The binder covered a largely hydrophobic surface of a MarR family winged helix-turn-helix transcriptional regulator from Kineosporia, where leucines and a phenylalanine on helices are bordered by loops and charged side chains.

Target sequence: MDEWPGSDTGRAPAPVRGSFLLERVYADSARDLGIPPRQGVLLCVLTPGPLELSRLGTVLRVAEPVLTGLVEAAEASRHVTRTTDPAGTHTGTVTVVLTSIGASIAQEFYDETCARIDALTYGLSISERTALAALLGRFMVGRHRPRPVTHLHAGTRSGSGPRPHNTPTPPAQSA

Starting 74-residue minibinder: MSKKKKKKIKKEIKKLEEDMELILEEMEKVVEMLEEKGDEMSDEEIEKYEERFSKLLDLFMMLVEMRRRAEKQM

Computed backbone of the complex, before any changes:
Amino acid sequence: MDEWPGSDTGRAPAPVRGSFLLERVYADSARDLGIPPRQGVLLCVLTPGPLELSRLGTVLRVAEPVLTGLVEAAEASRHVTRTTDPAGTHTGTVTVVLTSIGASIAQEFYDETCARIDALTYGLSISERTALAALLGRFMVGRHRPRPVTHLHAGTRSGSGPRPHNTPTPPAQSA
Amino acid sequence: MSKKKKKKIKKEIKKLEEDMELILEEMEKVVEMLEEKGDEMSDEEIEKYEERFSKLLDLFMMLVEMRRRAEKQM
């Protein structure tokens, strides 16, 4: 009667099944940490540094209502804060920033995710599992270069190297 | 199962492993590009690299499954 479209010996494209496995890994890691499934990825993309809300939505590829809900939930849990950029003087640009608690959770989520990927790839040699886990970890964190948030005030800044800029509207600066 | 059939399956597995290594190398190139030049890329360029990485990962996992099935035949 009904033929399963992927019934030819599990020939359902492995790409589709591979993507499902990664989503499962993220969901399981988030559950162990007591956070919503998509919050772990949100915190990880913020690990390199703050992001404007619009750019965060682009990186996460989620619709605006979903993004707002994710950020509000993370803020309610004290994992992120939202800052308006008064130094920009022209826009109400919103930047999302990890708290220290959020950064700790992000690190735990990253570590747990890498460990789960290792466990899920038991059909791979040790070297293959190690290489894949490293690439996935780097991809997850390195998909987005942090933009420095320009010094809040000339006096608080850094004689240190370049200051990343998220966008043209960094938080609180004296320019 | 004959010795000839086992030898053919082992050759198939070796080829799958070679292809898997090539895919890992391509995945590393994508990550290196994002790490090295991500700050200079437009959002559209980043999206293209992310899409390429996802497709390479899916292909890699497909080859893992094919190897697993070939190993079961031995």

Both binder helices reached the target's Leu135 and Phe139, and helix 2 continued across its Leu136, Leu132, Leu124 and Leu21. All structures and binding outcomes here were computed, not measured. Each variant was made from the best design at that point, called the reference.

## Leu57Arg

Leu57, on binder helix 2, rested against target Leu136. Compared with the starting design, Leu57Arg was predicted to give a far poorer binder, and it was dropped. No reliable pose emerged, probably because a charge is costly to bury against leucine.

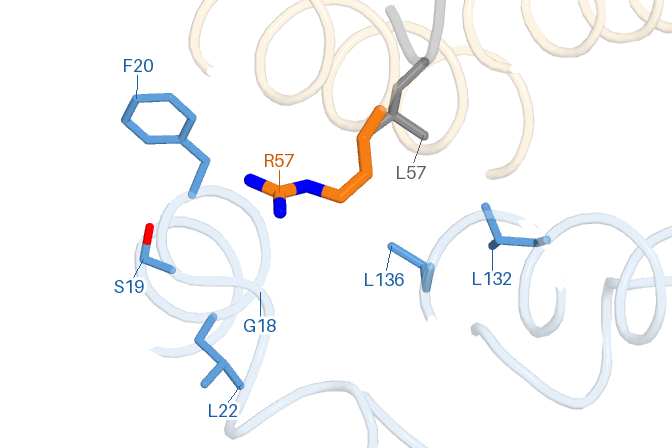
Leu57Arg, with the old side chain gray, the new one orange, and target residues including Leu22, Leu132 and Leu136 blue. In every panel, a dashed line is a polar contact in that particular model; the description keeps to bonds found in a majority of the models.

## Glu51Arg/Met61Val/Val64Ala

On helix 2, Glu51 had no lasting contact, Met61 touched target Leu21, and Val64 touched target Leu124. Predicted binding after these edits was stronger, and the variant became the reference.

In a shifted pose, Val61 met target Leu21, Leu120 and Thr121, Ala64 only grazed Leu124, and Arg51 remained free. Binder Asp58 and Arg68 picked up target Leu21 and Tyr122, respectively. Smaller side chains may have let the helix settle closer, though no single edit can be credited.

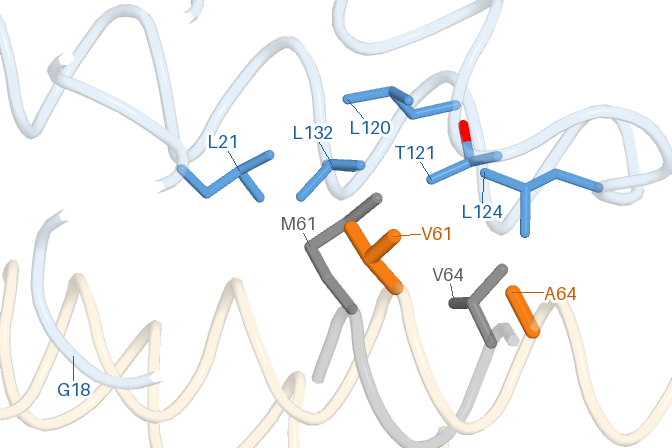
Met61Val and Val64Ala with target Leu21, Leu120, Thr121 and Leu124.

## Met20Ile

Met20, on binder helix 1, brushed target Leu124 and Glu128. Benchmarked against the reference, Met20Ile ranked lower for predicted binding and was not kept. Ile20 grazed only Glu128, and a shift brought binder Val31 onto target Leu135. The shorter, branched side chain may have fitted less well, but such light contacts explain little.

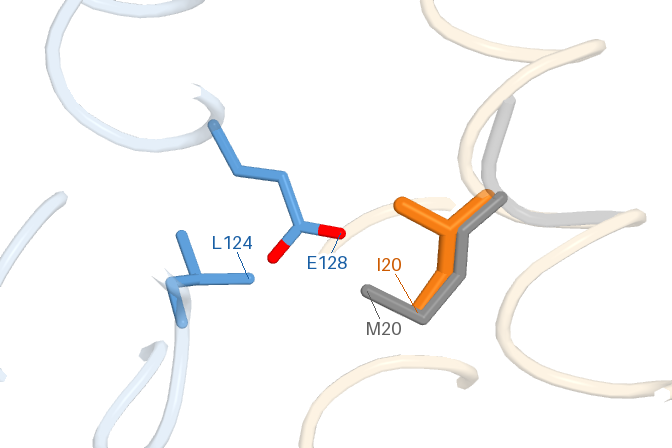
Met20Ile with target Leu124 and Glu128.

## Phe53Ser/Ala64Ser/Arg67Tyr

Along helix 2, Phe53 lay against target Leu135, Leu136 and Phe139, Ala64 grazed target Leu124, and Arg67 formed a salt bridge with target Glu128. Once all three edits were made, the modelled interaction was severely undermined, and the reference stood. The binder could not be placed with confidence. Losing an aromatic anchor and a charge pair could account for this, but their effects were not separated.

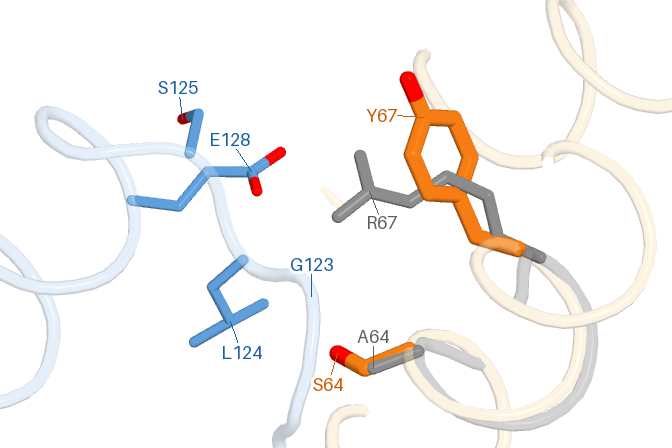
Arg67Tyr and Ala64Ser laid onto the earlier pose, with target Gly123, Leu124, Ser125 and Glu128.

## Ser54Lys

Ser54, on helix 2, touched target Ser19. Against the reference, Ser54Lys was predicted to make a better binder, and it was carried forward. The pose adjusted, with Lys54 lying against target Phe20 and Phe139 and forming a salt bridge to Glu23. Lysine probably suited this spot because its methylenes can cover aromatic rings while its amine reaches a carboxylate.

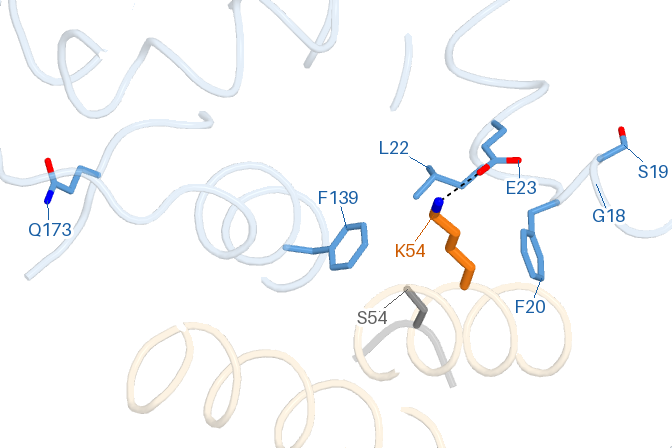
Ser54Lys with target Ser19, Phe20, Glu23 and Phe139.

## Met27Pro

Met27, on helix 1, made only glancing contact with target Leu132 and Leu135. Computed binding after Met27Pro was far weaker, so methionine stayed. There was no trustworthy pose to inspect. Proline lacks the amide hydrogen that helical hydrogen bonding needs, so it likely distorted the helix itself.

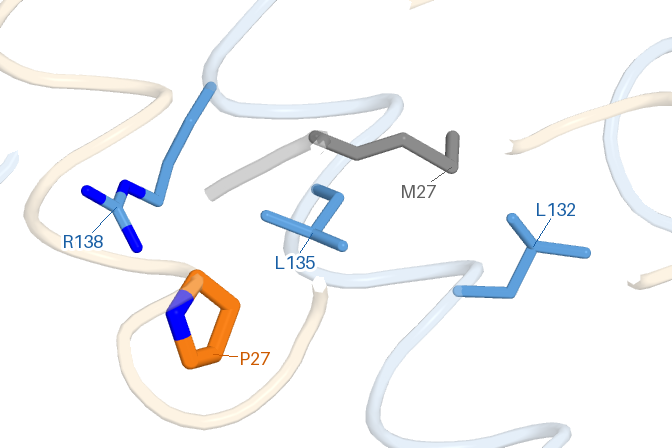
Met27Pro laid onto the earlier pose, with target Leu132, Leu135 and Arg138.

## Asp58Asn

Asp58, on helix 2, hydrogen-bonded to the backbone of target Leu21. The Asp58Asn variant ranked far below the reference for predicted binding and was discarded.

Asn58 scarcely reached Leu21, and the binder moved. Its Leu57 traded target Leu22 for Leu21, while its Glu47 and Lys55 left target Arg61 and Phe20. A carboxylate is a stronger hydrogen-bond acceptor than an amide, and may have held this stretch in register.

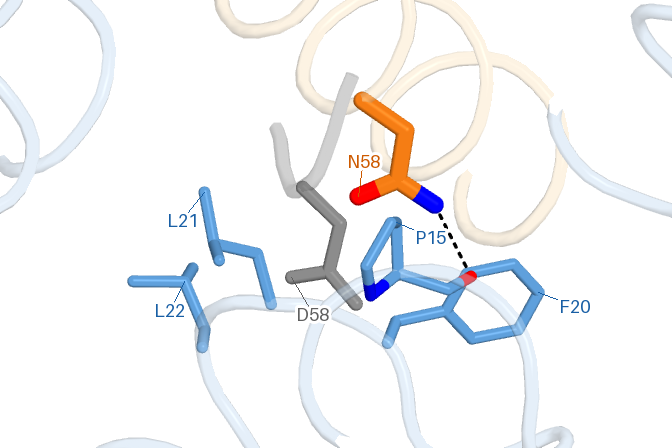
Asp58Asn with target Pro15, Phe20, Leu21 and Leu22.

## Arg51Lys/Arg52Met/Arg68Lys

Of these helix 2 arginines, Arg51 by now touched target Phe20, Arg52 had no regular partner, and Arg68 leaned on target Tyr122. With the edits made, the predicted interaction was weakened, and the reference was retained.

Lys68 still met Tyr122, but neither Lys51 nor Met52 held a contact. Binder Lys54 and Lys55 also left Phe20, and Asp58 lost its backbone hydrogen bond while gaining target Gly18. Loosening around target Phe20 seemed the likely cause, whichever edit produced it.

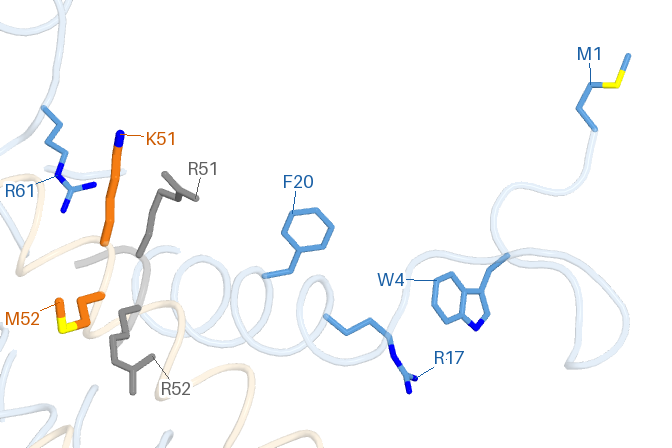
Arg51Lys and Arg52Met with target Trp4, Arg17, Phe20 and Arg61.

## Phe60Leu

Phe60, on helix 2, sat against target Leu124 and Leu132. Relative to the reference, Phe60Leu was predicted to yield a far better binder, and it became the new reference.

Leu60 kept both contacts and added target Thr121. As the pose shifted, binder Met20 and Leu24 settled onto target Leu124 and Glu128. There were apparent costs: binder Glu21 approached the like-charged Glu128, Glu28 lost its salt bridge to target Arg138, Val31 left target Phe139, and Arg67 lost its hydrogen bond to the target's Gly123 backbone. Presumably the smaller side chain allowed packing that outweighed them.

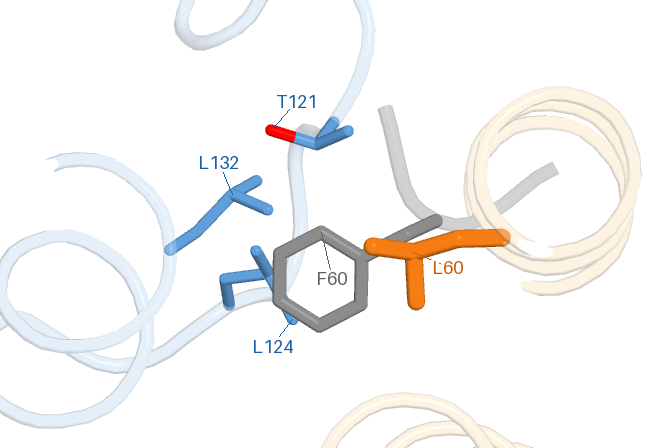
Phe60Leu with target Thr121, Leu124 and Leu132.

## Asp39Gln/Glu50Trp/Met62Val

Asp39, on helix 1, had no stable contact. On helix 2, Glu50 formed salt bridges with target Arg61 and Arg143 and touched Phe139, while Met62 touched target Ala14. Modelled binding after these edits was much weaker, and none was kept.

Trp50 spread over target Phe20, Leu136, Phe139, Met140 and Arg143, Gln39 brushed target Arg145 and Pro148, and Val62 lost contact. Binder Met20 and Leu24 slipped off their partners. The added packing may not have repaid the lost salt bridges, although the other edits could have contributed.

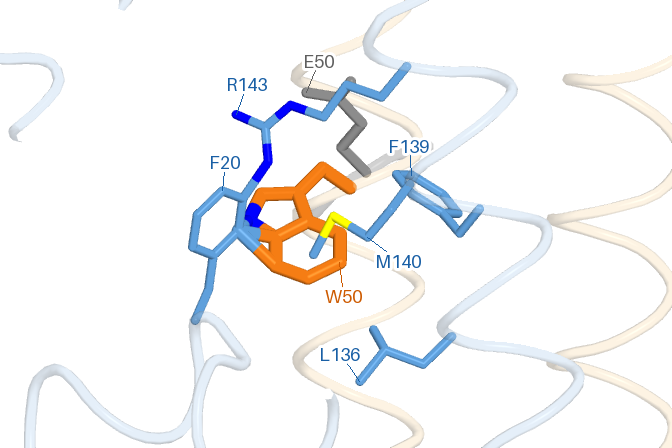
Glu50Trp, with the old binder laid onto the new pose, beside target Phe20, Phe139, Met140 and Arg143.

## Arg51Glu

Binder Arg51 lay against target Phe20. Set beside the reference, the Arg51Glu variant ranked about equally for predicted binding, so arginine stayed. Glu51 touched the same ring, suggesting that charge mattered little here.

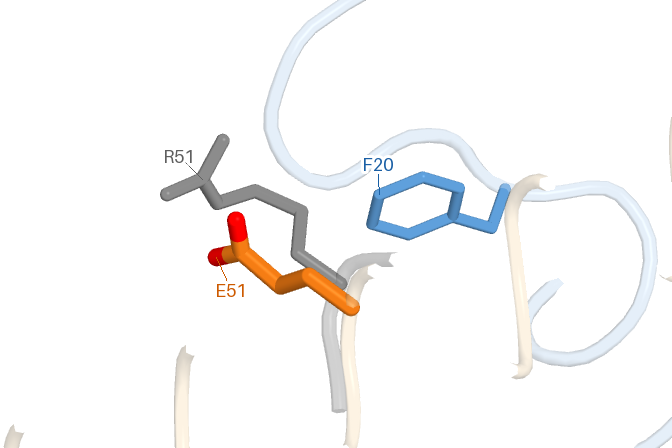
Arg51Glu with target Phe20.

## Phe53Leu

Binder Phe53 still covered target Leu135, Leu136 and Phe139. Once Phe53Leu was made, the computed interaction was badly undermined, and the edit was rejected. Leu53 kept Phe139 and reached target Leu21, but lost the other two leucines. In the altered pose, binder Met20 and Leu34 left target Leu124 and Arg143. Leucine was probably too small to span the patch that the ring had covered.

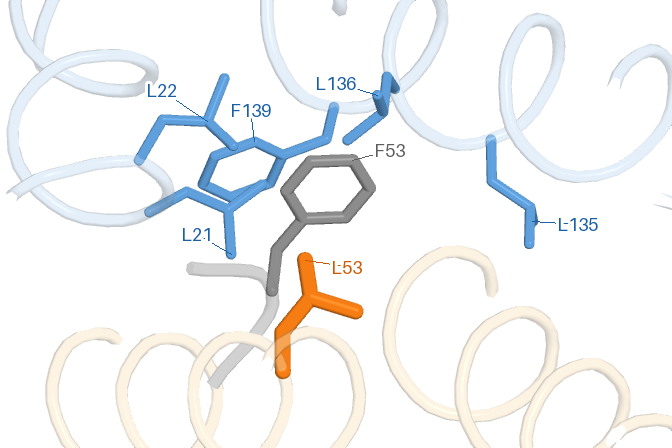
Phe53Leu with target Leu21, Leu135, Leu136 and Phe139.

## Asp39Gly/Arg51Glu/Arg68Ile

Binder Asp39 had no consistent partner, while Arg51 and Arg68 rested on target Phe20 and Tyr122. These edits were predicted to leave the binder essentially unchanged, and the reference remained.

Gly39 skimmed target Arg145 and Pro146, Glu51 kept Phe20, and Ile68 moved to target Gly123. Elsewhere, gains and losses may have cancelled: binder Leu57 gained target Leu132, for example, while Leu60 lost target Thr121.

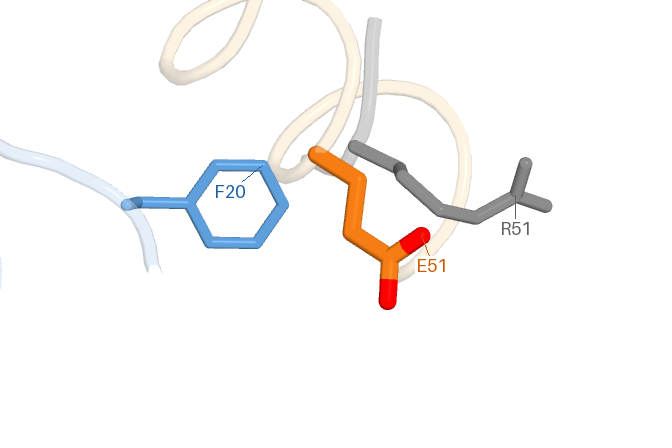
The Arg51Glu edit of this variant, with target Phe20.

## Leu24Ser

Leu24, on helix 1, pressed against target Glu128 and Leu132. Predicted binding after Leu24Ser was far weaker, so leucine was retained. Ser24 merely grazed target Leu135, and binder Met20 and Met27 came off target Leu124 and Leu132. A small polar side chain likely could not seat this part of the helix, even though binder Glu28 regained its salt bridge to target Arg138.

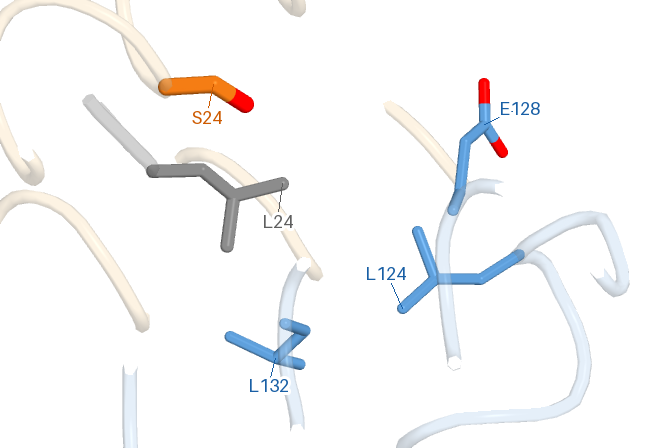
Leu24Ser with target Leu124, Glu128 and Leu132.

## Phe53Trp/Lys54Tyr/Arg69Tyr

On helix 2, Phe53 covered target Leu135, Leu136 and Phe139, Lys54 engaged target Phe20, Phe139 and Glu23, and Arg69 brushed target Ala12. Against the reference, this variant ranked far lower for predicted binding and was set aside.

Trp53 kept its partners and added target Leu132. Tyr54 touched target Gly18, Ser19 and Phe139 without a salt bridge, and Tyr69 found no partner. Binder Met20 and Leu24 again lost contacts. Extra bulk or the missing charge pair could have been responsible.

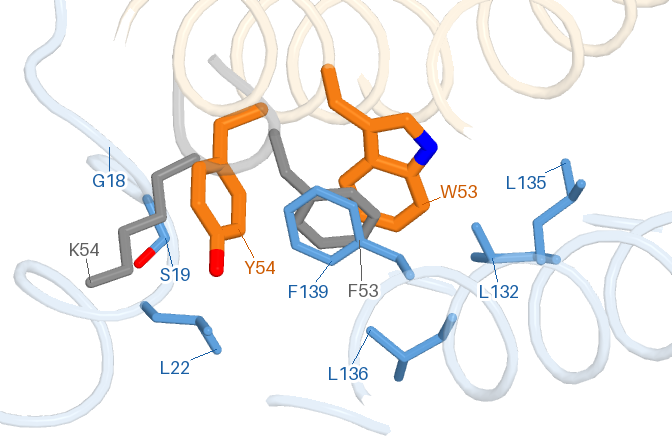
Phe53Trp and Lys54Tyr with target Ser19, Leu132, Leu135, Leu136 and Phe139.

## What the predictions favored

The best design was the Phe60Leu variant, which carried Glu51Arg/Ser54Lys/Phe60Leu/Met61Val/Val64Ala. Its interface was modelled with confidence, and it was predicted to bind far better than the start.

Final sequence: MSKKKKKKIKKEIKKLEEDMELILEEMEKVVEMLEEKGDEMSDEEIEKYERRFKKLLDLLVMLAEMRRRAEKQM

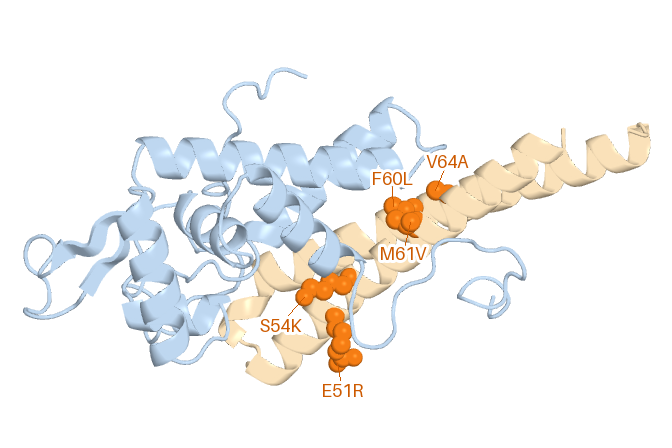
The final complex, with the target pale blue, the binder pale orange, and side chains that differ from the start as orange spheres.

The predictions favored a hydrophobic binder face with carefully sized side chains: phenylalanine at 53 over target Leu135, Leu136 and Phe139, and leucines at 24, 57 and 60. Valine at 61 and alanine at 64 were favored only as part of a combined change.

Around that core, they favored binder Asp58 bonded to the target's Leu21 backbone, Lys54 paired with target Glu23 and, less certainly, Glu50 between target Arg61 and Arg143. Methionine was preferred to isoleucine at binder position 20, while position 51 accepted arginine or glutamate.

They disfavored charge at binder position 57, proline within helix 1, an amide at 58, and smaller side chains at 24 or 53. Both variants that introduced tryptophan also fared poorly despite its extra contacts, suggesting that an edit is best judged by how it seats both helices.